A nanobody against a PIN-like protein

The starting design was a nanobody (VHH) that lay with its CDR loops and part of its framework against a DUF5615 family PIN-like protein from Bacteroidota. All structures and changes in binding were computed, and none was confirmed by measurement. Numbering runs sequentially along each chain, not by an antibody scheme.

Target: MKLLLDESLPVKLKHRFIEKGYETFTTRDMKWLGTKNGDLLSLMLQSNFTTFITIDNNVAFQQNFNNYPMRVIVLVAHDNTYETIMQFFETIIKKLSETFTGVQVVMHPDY

Starting design: EVQLVESGGGLVQAGGSLRLSCVASGIIVSLQALAWYRQPPGNERDWVATIFRENTWYADSVKGRFTVSRDNAKNTLYLQMNSLEPEDTATYYCWDNTTLIWGQGTLVTVSS

A model of the two together, with the target as the first chain:
């Protein structure tokens, strides 16, 4: 399972996913910053990414992933800081181990 | 239990054609994002083609030569490979992105 982290996520999260055994890259690592969704999908397929993780709360953004042929996890929290995301990191890990299609939302417990 | 079983691999001369099949059980092929990958000898597994809903995508190296399709009545994914080249030699795998299940693979050898 190869994970792509959106650039809005803290870079430190990459290392936490790697420690859990997930091959993990950011959109910055891949030099894909500013890539539009359709082009990003093609690049992810060519580079063998199976899962995209983002914290974009935009409903239109979430709807754009409706036709993506890969797993998308949308994190929902009051901010995108490393400390906030680590408060529910194990929940994200549990979701990664589960079977699902399309977009899945993982919420911070206080949201 | 989800299973994916590939077949149709074999030895073919350059310029030839093969059609690979992936019979699925435990999933409904028409509802899934399904893909073909290949692993050339001594190399990493590379993406070949994906089908999801009304759309197909192809690696640049196979565009115009390979076609991914499915037969919903037979719950089967296909890869039609035309104009085969020695560089297409690999073990071909069926992949379901929903369940994260790989097939066992089918070996394709293209001789020059």
């Amino acid at each position: 399972m190869k994970l792509l982290l959106d650039e809005s996520l803290p870079v430190k999260l990459k290392h936490r996913f790697i420690e859990k055994g997930y091959e993990t890259f950011t959109t910055r690592d891949m030099k894909w910053l500013g890539t539009k969704n359709g082009d990003l999908l093609s690049l992810m397929l060519q580079s063998n990414f199976t899962t995209f993780i983002t914290i974009d709360n935009n409903v239109a953004f979430q709807q754009n992933f409706n036709n993506y042929p890969m797993r998308v996890i949308v994190l929902v929290a009051h901010d995108n800081t490393y400390e906030t995301i680590m408060q529910f990191f194990e929940t994200i890990i549990k979701k990664l181990s589960e079977t699902f299609t399309g977009v899945q939302v993982v919420m911070h417990p206080d949201y | 239990e989800v299973q994916l079983v590939e077949s149709g691999g074999g030895l073919v001369q350059a310029g030839g054609s093969l059609r690979l099949s992936c019979v699925a059980s435990g999933i409904i092929v028409s509802l899934q994002a399904l893909a073909w990958y290949r692993q050339p000898p001594g190399n990493e597994r590379d993406w070949v083609a994906t089908i999801f809903r009304e759309n197909t995508w192809y690696a640049d190296s196979v565009k115009g030569r390979f076609t991914v399709s499915r037969d919903n009545a037979k719950n089967t994914l296909y890869l039609q490979m035309n104009s085969l080249e020695p560089e297409d030699t690999a073990t071909y795998y069926c992949w379901d992105n929903t369940t994260l299940i790989w097939g066992q693979g089918t070996l394709v050898t293209v001789s020059s």

The nanobody's A33, T50, F52, W57 and N97 surrounded P69 in a target loop. Framework residues Y37, R45 and W47 met the target's N48, while CDR3 reached its R71 and T101. Each mutant was made from the best design so far, called the template.

T98H replaced a CDR3 threonine that rested against the target's T101 and hydrogen-bonded to it. Predicted binding weakened, and the mutant had no reliable pose. A bulky imidazole probably could not reproduce the fit of the short threonine.

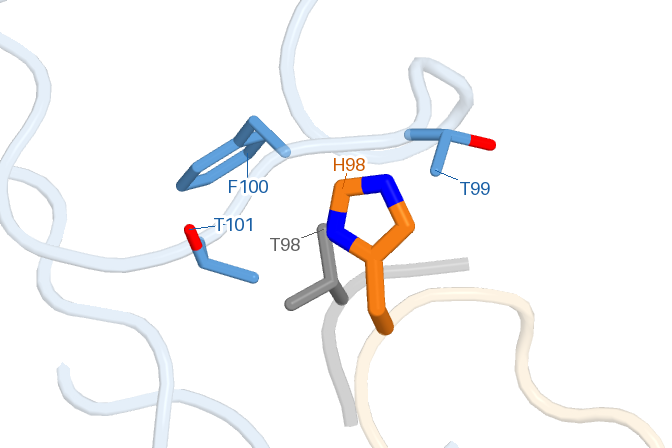
T98H near target T99, F100 and T101, with the old side chain gray, the new one orange and target residues blue. Only one of the repeated predictions is pictured each time, with dashes for its possible hydrogen bonds; only those that persist from model to model count as bonds in the text.

R53S changed a CDR2 arginine that hydrogen-bonded to the target's N67. In the model, this appeared to impair binding. The pose became uncertain, perhaps because serine was too short to reach the same partner.

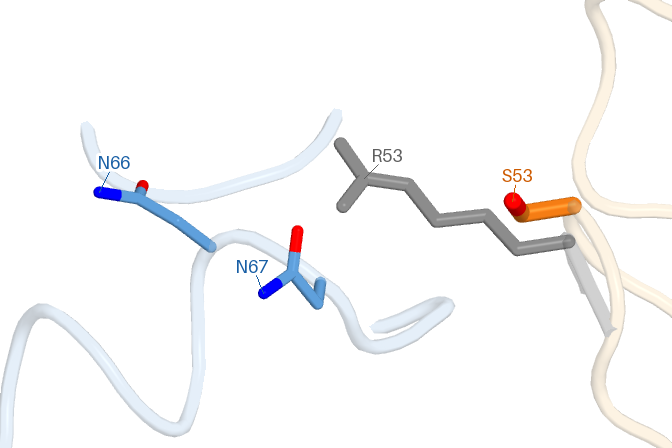
R53S beside target N66 and N67.

T50K/R53D/W95Y altered the CDR2 contacts with the target's P69 and N67, along with a CDR3 tryptophan that grazed the target's own T50. Computed binding worsened, with no dependable placement. Lysine may have been ill suited to the nonpolar proline, and aspartate lacks arginine's hydrogen-bond donors, but no one swap could be blamed.

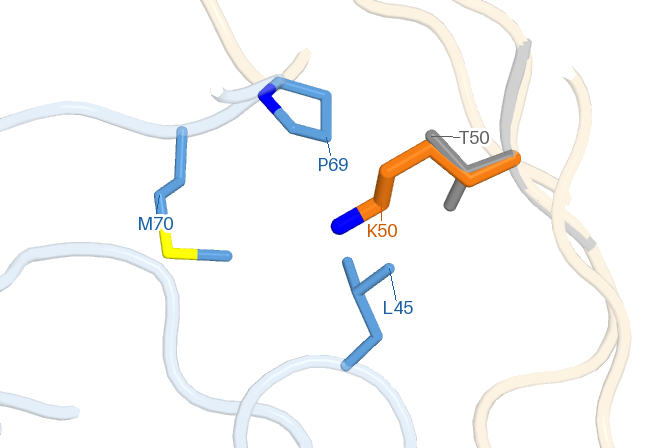
T50K, laid onto the template's pose, with target L45, P69 and M70.

F52K exchanged a CDR2 ring that lay along the target's N67, Y68 and P69. The mutant was predicted to bind less strongly than the template, and its position was unresolved. A flexible, charged chain was probably a poor substitute for a flat hydrophobic face.

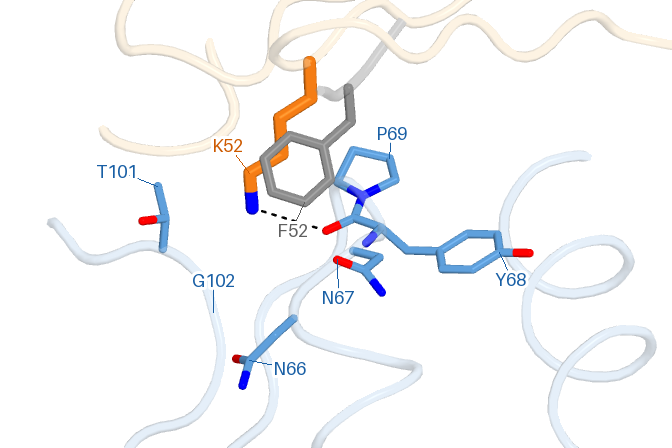
F52K with target N66, N67, Y68, P69, T101 and G102.

T99V changed a CDR3 threonine that only brushed the target's T99. According to the model, it likely enhanced binding. Valine has threonine's shape with a methyl in place of the hydroxyl, and it settled against that target residue, suggesting a better nonpolar fit. T99V entered the template.

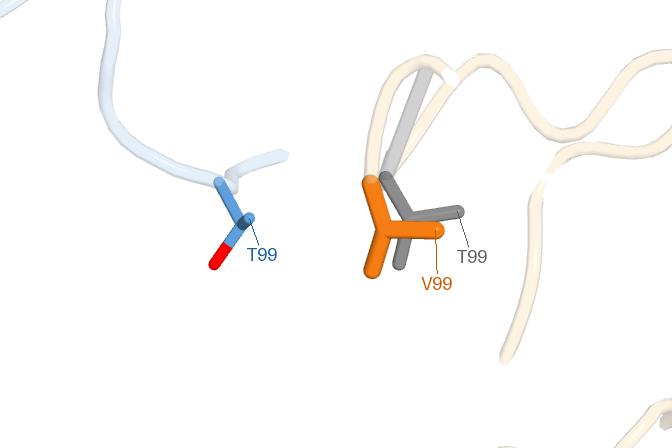
The nanobody's T99V beside the target's T99.

A33W/F52W/R53S involved a CDR1 alanine against the target's P69, the phenylalanine that now spanned N67 to P69 and T101, and the arginine bonded to N67. Predicted binding fell sharply, and no convincing pose emerged. R53S had already been unfavorable alone, and the two tryptophans may also have crowded the target loop.

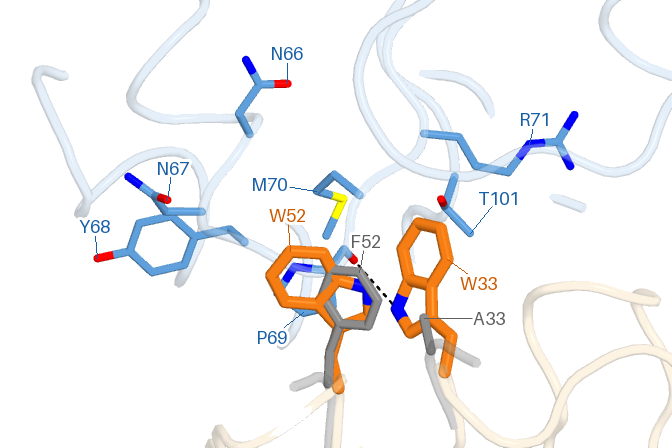
F52W and A33W with target N66 to R71 and T101.

L100M replaced a CDR3 leucine touching the target's M1 and R71. This appeared to impair modeled binding and left the pose in doubt. Both side chains are hydrophobic, and the contacts offered no clear explanation.

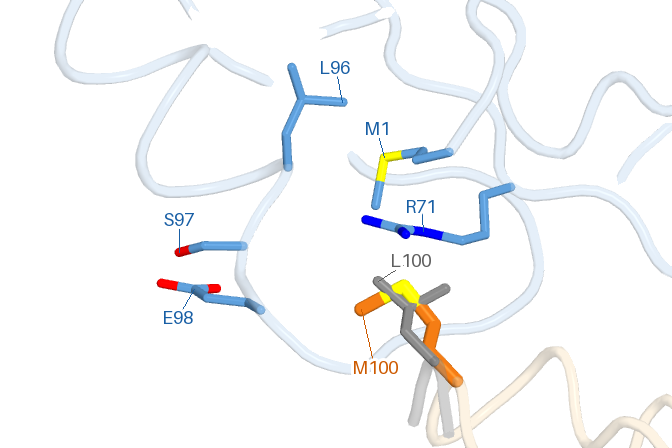
L100M with target M1, R71, L96, S97 and E98.

N97Y exchanged a CDR3 asparagine that hydrogen-bonded to the backbone of the target's P69. Computed binding worsened. Tyrosine leaned on P69 without that bond, and the nanobody's T50 and W57 gained contact with target L45 and Y68, respectively. However, F52 and T98 lost their contact and hydrogen bond with target T101, and R53 lost its bond to N67. In this template, the ring seemed to fit only at its neighbors' expense.

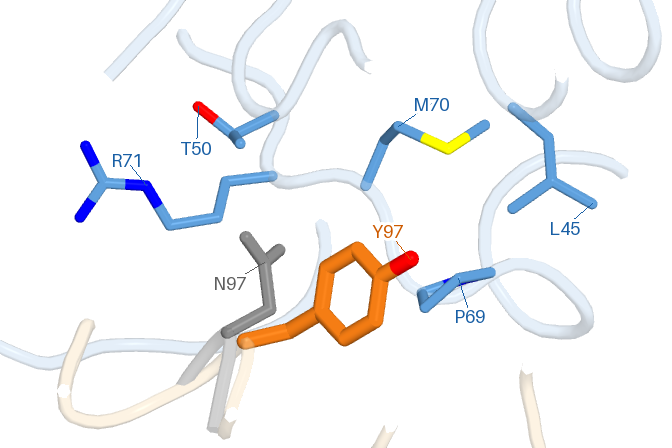
N97Y with target L45, T50, P69, M70 and R71.

L100E put a carboxylate where leucine had met the target's M1 and R71. The mutant was predicted to bind much less strongly than the template and could not be placed reliably. Although a nearby arginine might seem to invite a salt bridge, the site probably depended more on nonpolar contact.

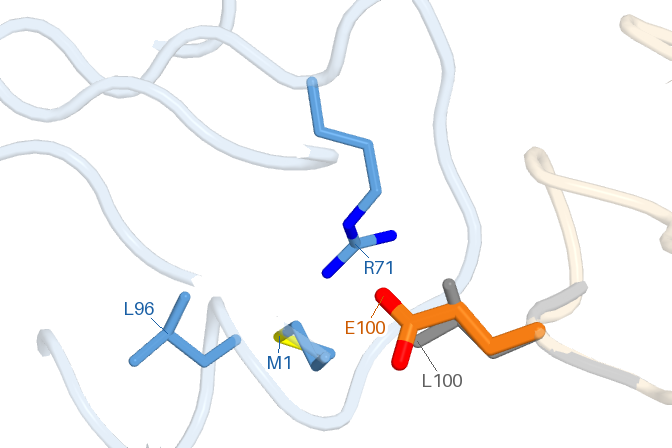
L100E, laid onto the template's pose, with target M1, R71 and L96.

R53F substituted an aromatic ring for the arginine bonded to the target's N67. By the model's account, binding likely diminished, and the pose was uncertain. Taken with R53S, this suggested that the position needed both reach and a hydrogen-bond donor.

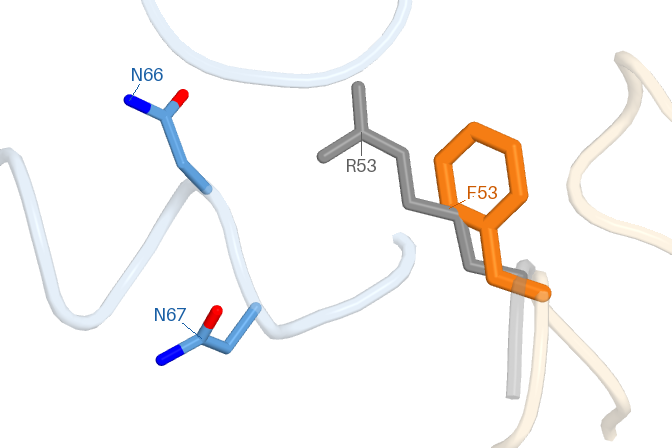
R53F beside target N66 and N67.

N97H again replaced the asparagine bonded to the backbone of target P69. Predicted binding declined, with no trustworthy pose. Histidine can donate a hydrogen bond, but here its ring, like tyrosine's, may have been hard to accommodate.

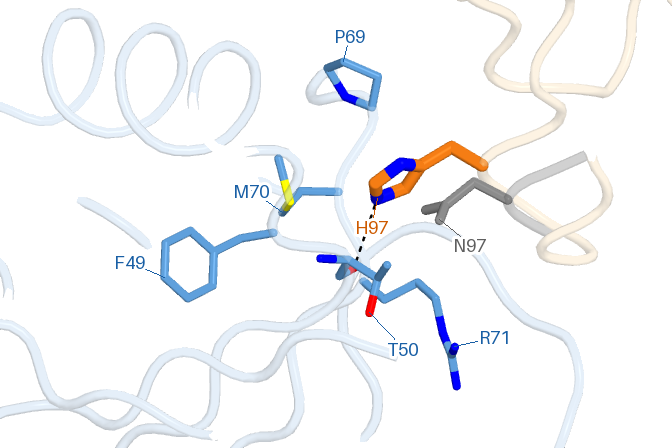
N97H with target F49, T50, P69, M70 and R71.

A33Y/T98P/L100H changed the alanine against target P69, the threonine that touched F100 and bonded to T101, and the leucine against M1 and R71. Modeled binding was severely impaired, and no clear pose was found. Added bulk, a lost hydroxyl and a more polar residue at position 100 could each have contributed.

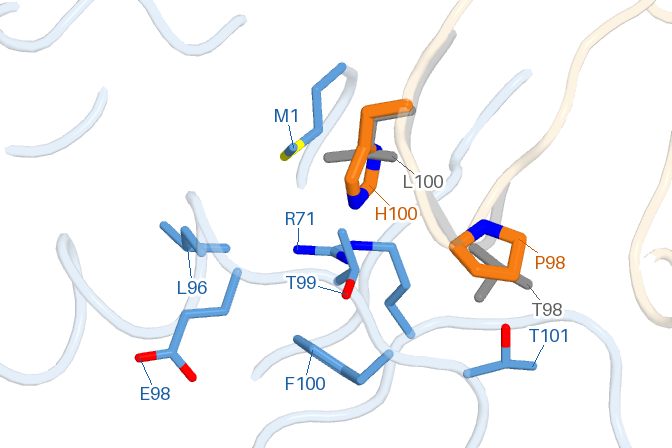
L100H and T98P, laid onto the template's pose, with target M1, R71, L96 and E98 to T101.

T98E altered that same threonine, beside the target's F100 and T101, on its own. Computed binding worsened greatly, and the placement was unreliable. As with histidine, the longer side chain probably fitted poorly, and its charge may have added a penalty.

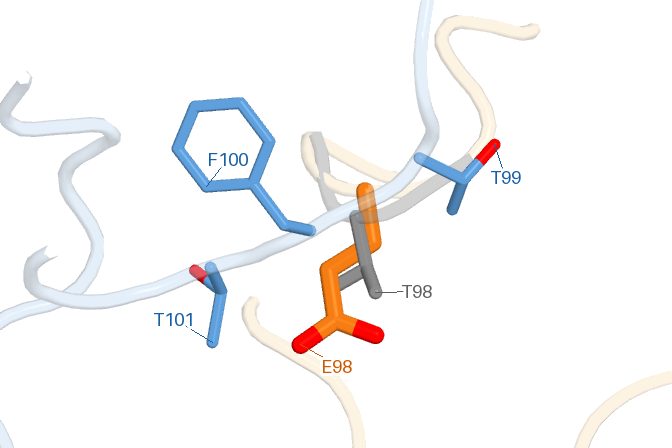
T98E with target T99, F100 and T101.

A33P/A59P/N97Y changed the alanine and asparagine that met target P69, plus a CDR2 alanine with no lasting target contact. The mutant was predicted to bind far more strongly than the template. P33 touched the target's P69 and T101, P59 skimmed Q46, and Y97 now nestled against L45, P69 and M70. Framework Y37 gained hydrogen bonds to target N48 and the L45 backbone, while V99 lost its contact with target T99.

Because N97Y alone had been unfavorable in the same template, one or both prolines made the difference, perhaps by stiffening the nanobody in a shape that seated the tyrosine better. A swap's effect can thus depend on its companions. All three were carried forward.

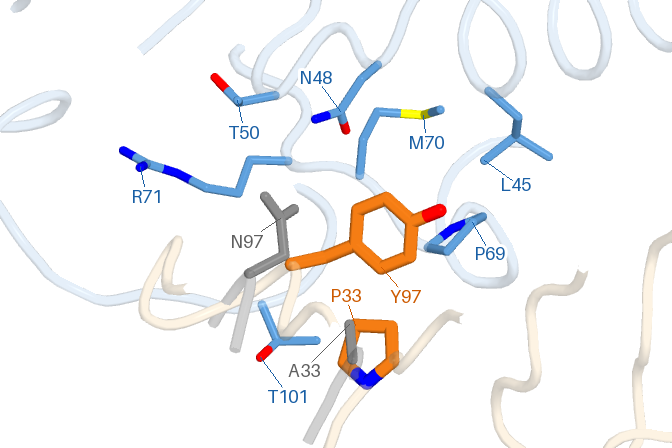
N97Y and A33P with target L45, N48, T50, P69, M70, R71 and T101.

L100M was tried in this new template, where leucine touched the target's M1, T50 and R71. The model indicated little change in binding. Methionine kept M1 and T50 but not R71, and the nanobody's W95 lost contact with target T50. The remodeled interface may have been more tolerant of another hydrophobic residue, but leucine stayed.

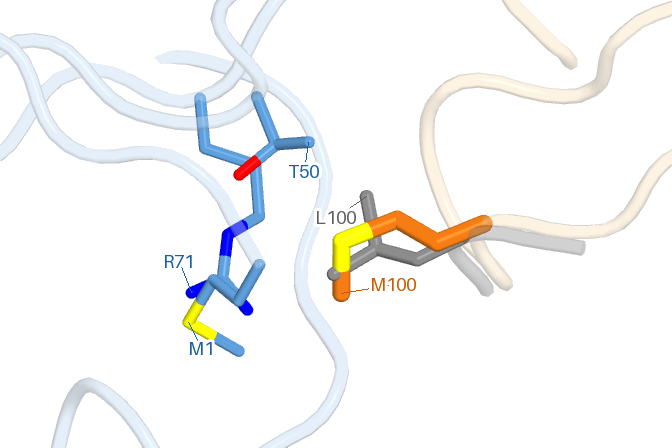
L100M with target M1, T50 and R71.

Q32H replaced a CDR1 glutamine that lightly touched the target's T101. Predicted binding grew stronger, and the swap was kept. Histidine made no persistent target contact, so the contacts did not explain the gain.

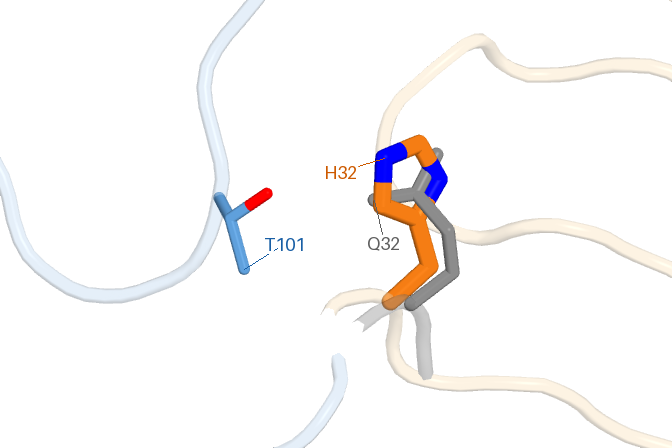
Q32H near target T101.

The best design overall carried Q32H/A33P/A59P/N97Y/T99V. It had a confidently modeled interface and was predicted to bind far better than the start.

Final design: EVQLVESGGGLVQAGGSLRLSCVASGIIVSLHPLAWYRQPPGNERDWVATIFRENTWYPDSVKGRFTVSRDNAKNTLYLQMNSLEPEDTATYYCWDYTVLIWGQGTLVTVSS

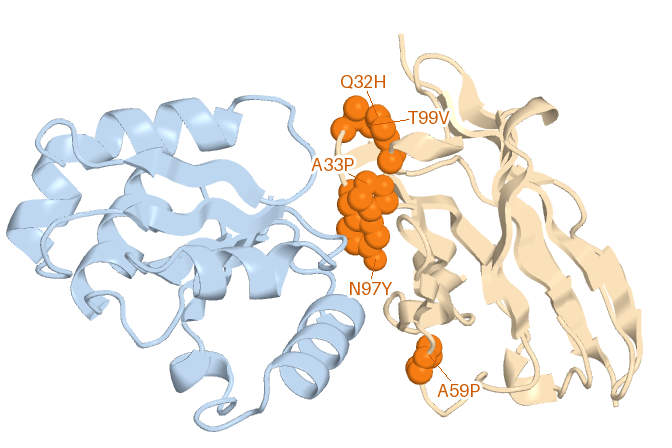
The final complex, with the target pale blue, the nanobody pale orange and side chains that differ from the start as orange spheres.

The predictions favored a binder that enclosed the target's P69 with compact residues at 33 and 50 and aromatic rings at 52, 57 and 97, the last only in company with the proline swaps. Framework Y37 and W47 covered the target's L45, Q46 and N48. Position 53 favored a long hydrogen-bond donor, with arginine finally reaching the target's N66 backbone. Position 98 favored a small hydroxyl side chain for target T101, and position 100 a hydrophobic one, preferably leucine, for target M1, T50 and R71. Valine at 99 and histidine at 32 were also favored, though neither held a steady contact in the end.

The predictions argued against new charges at 52, 98 or 100, bulk at 98 and replacing R53. Large aromatics at 33 also looked unpromising, although they were tested only alongside other swaps.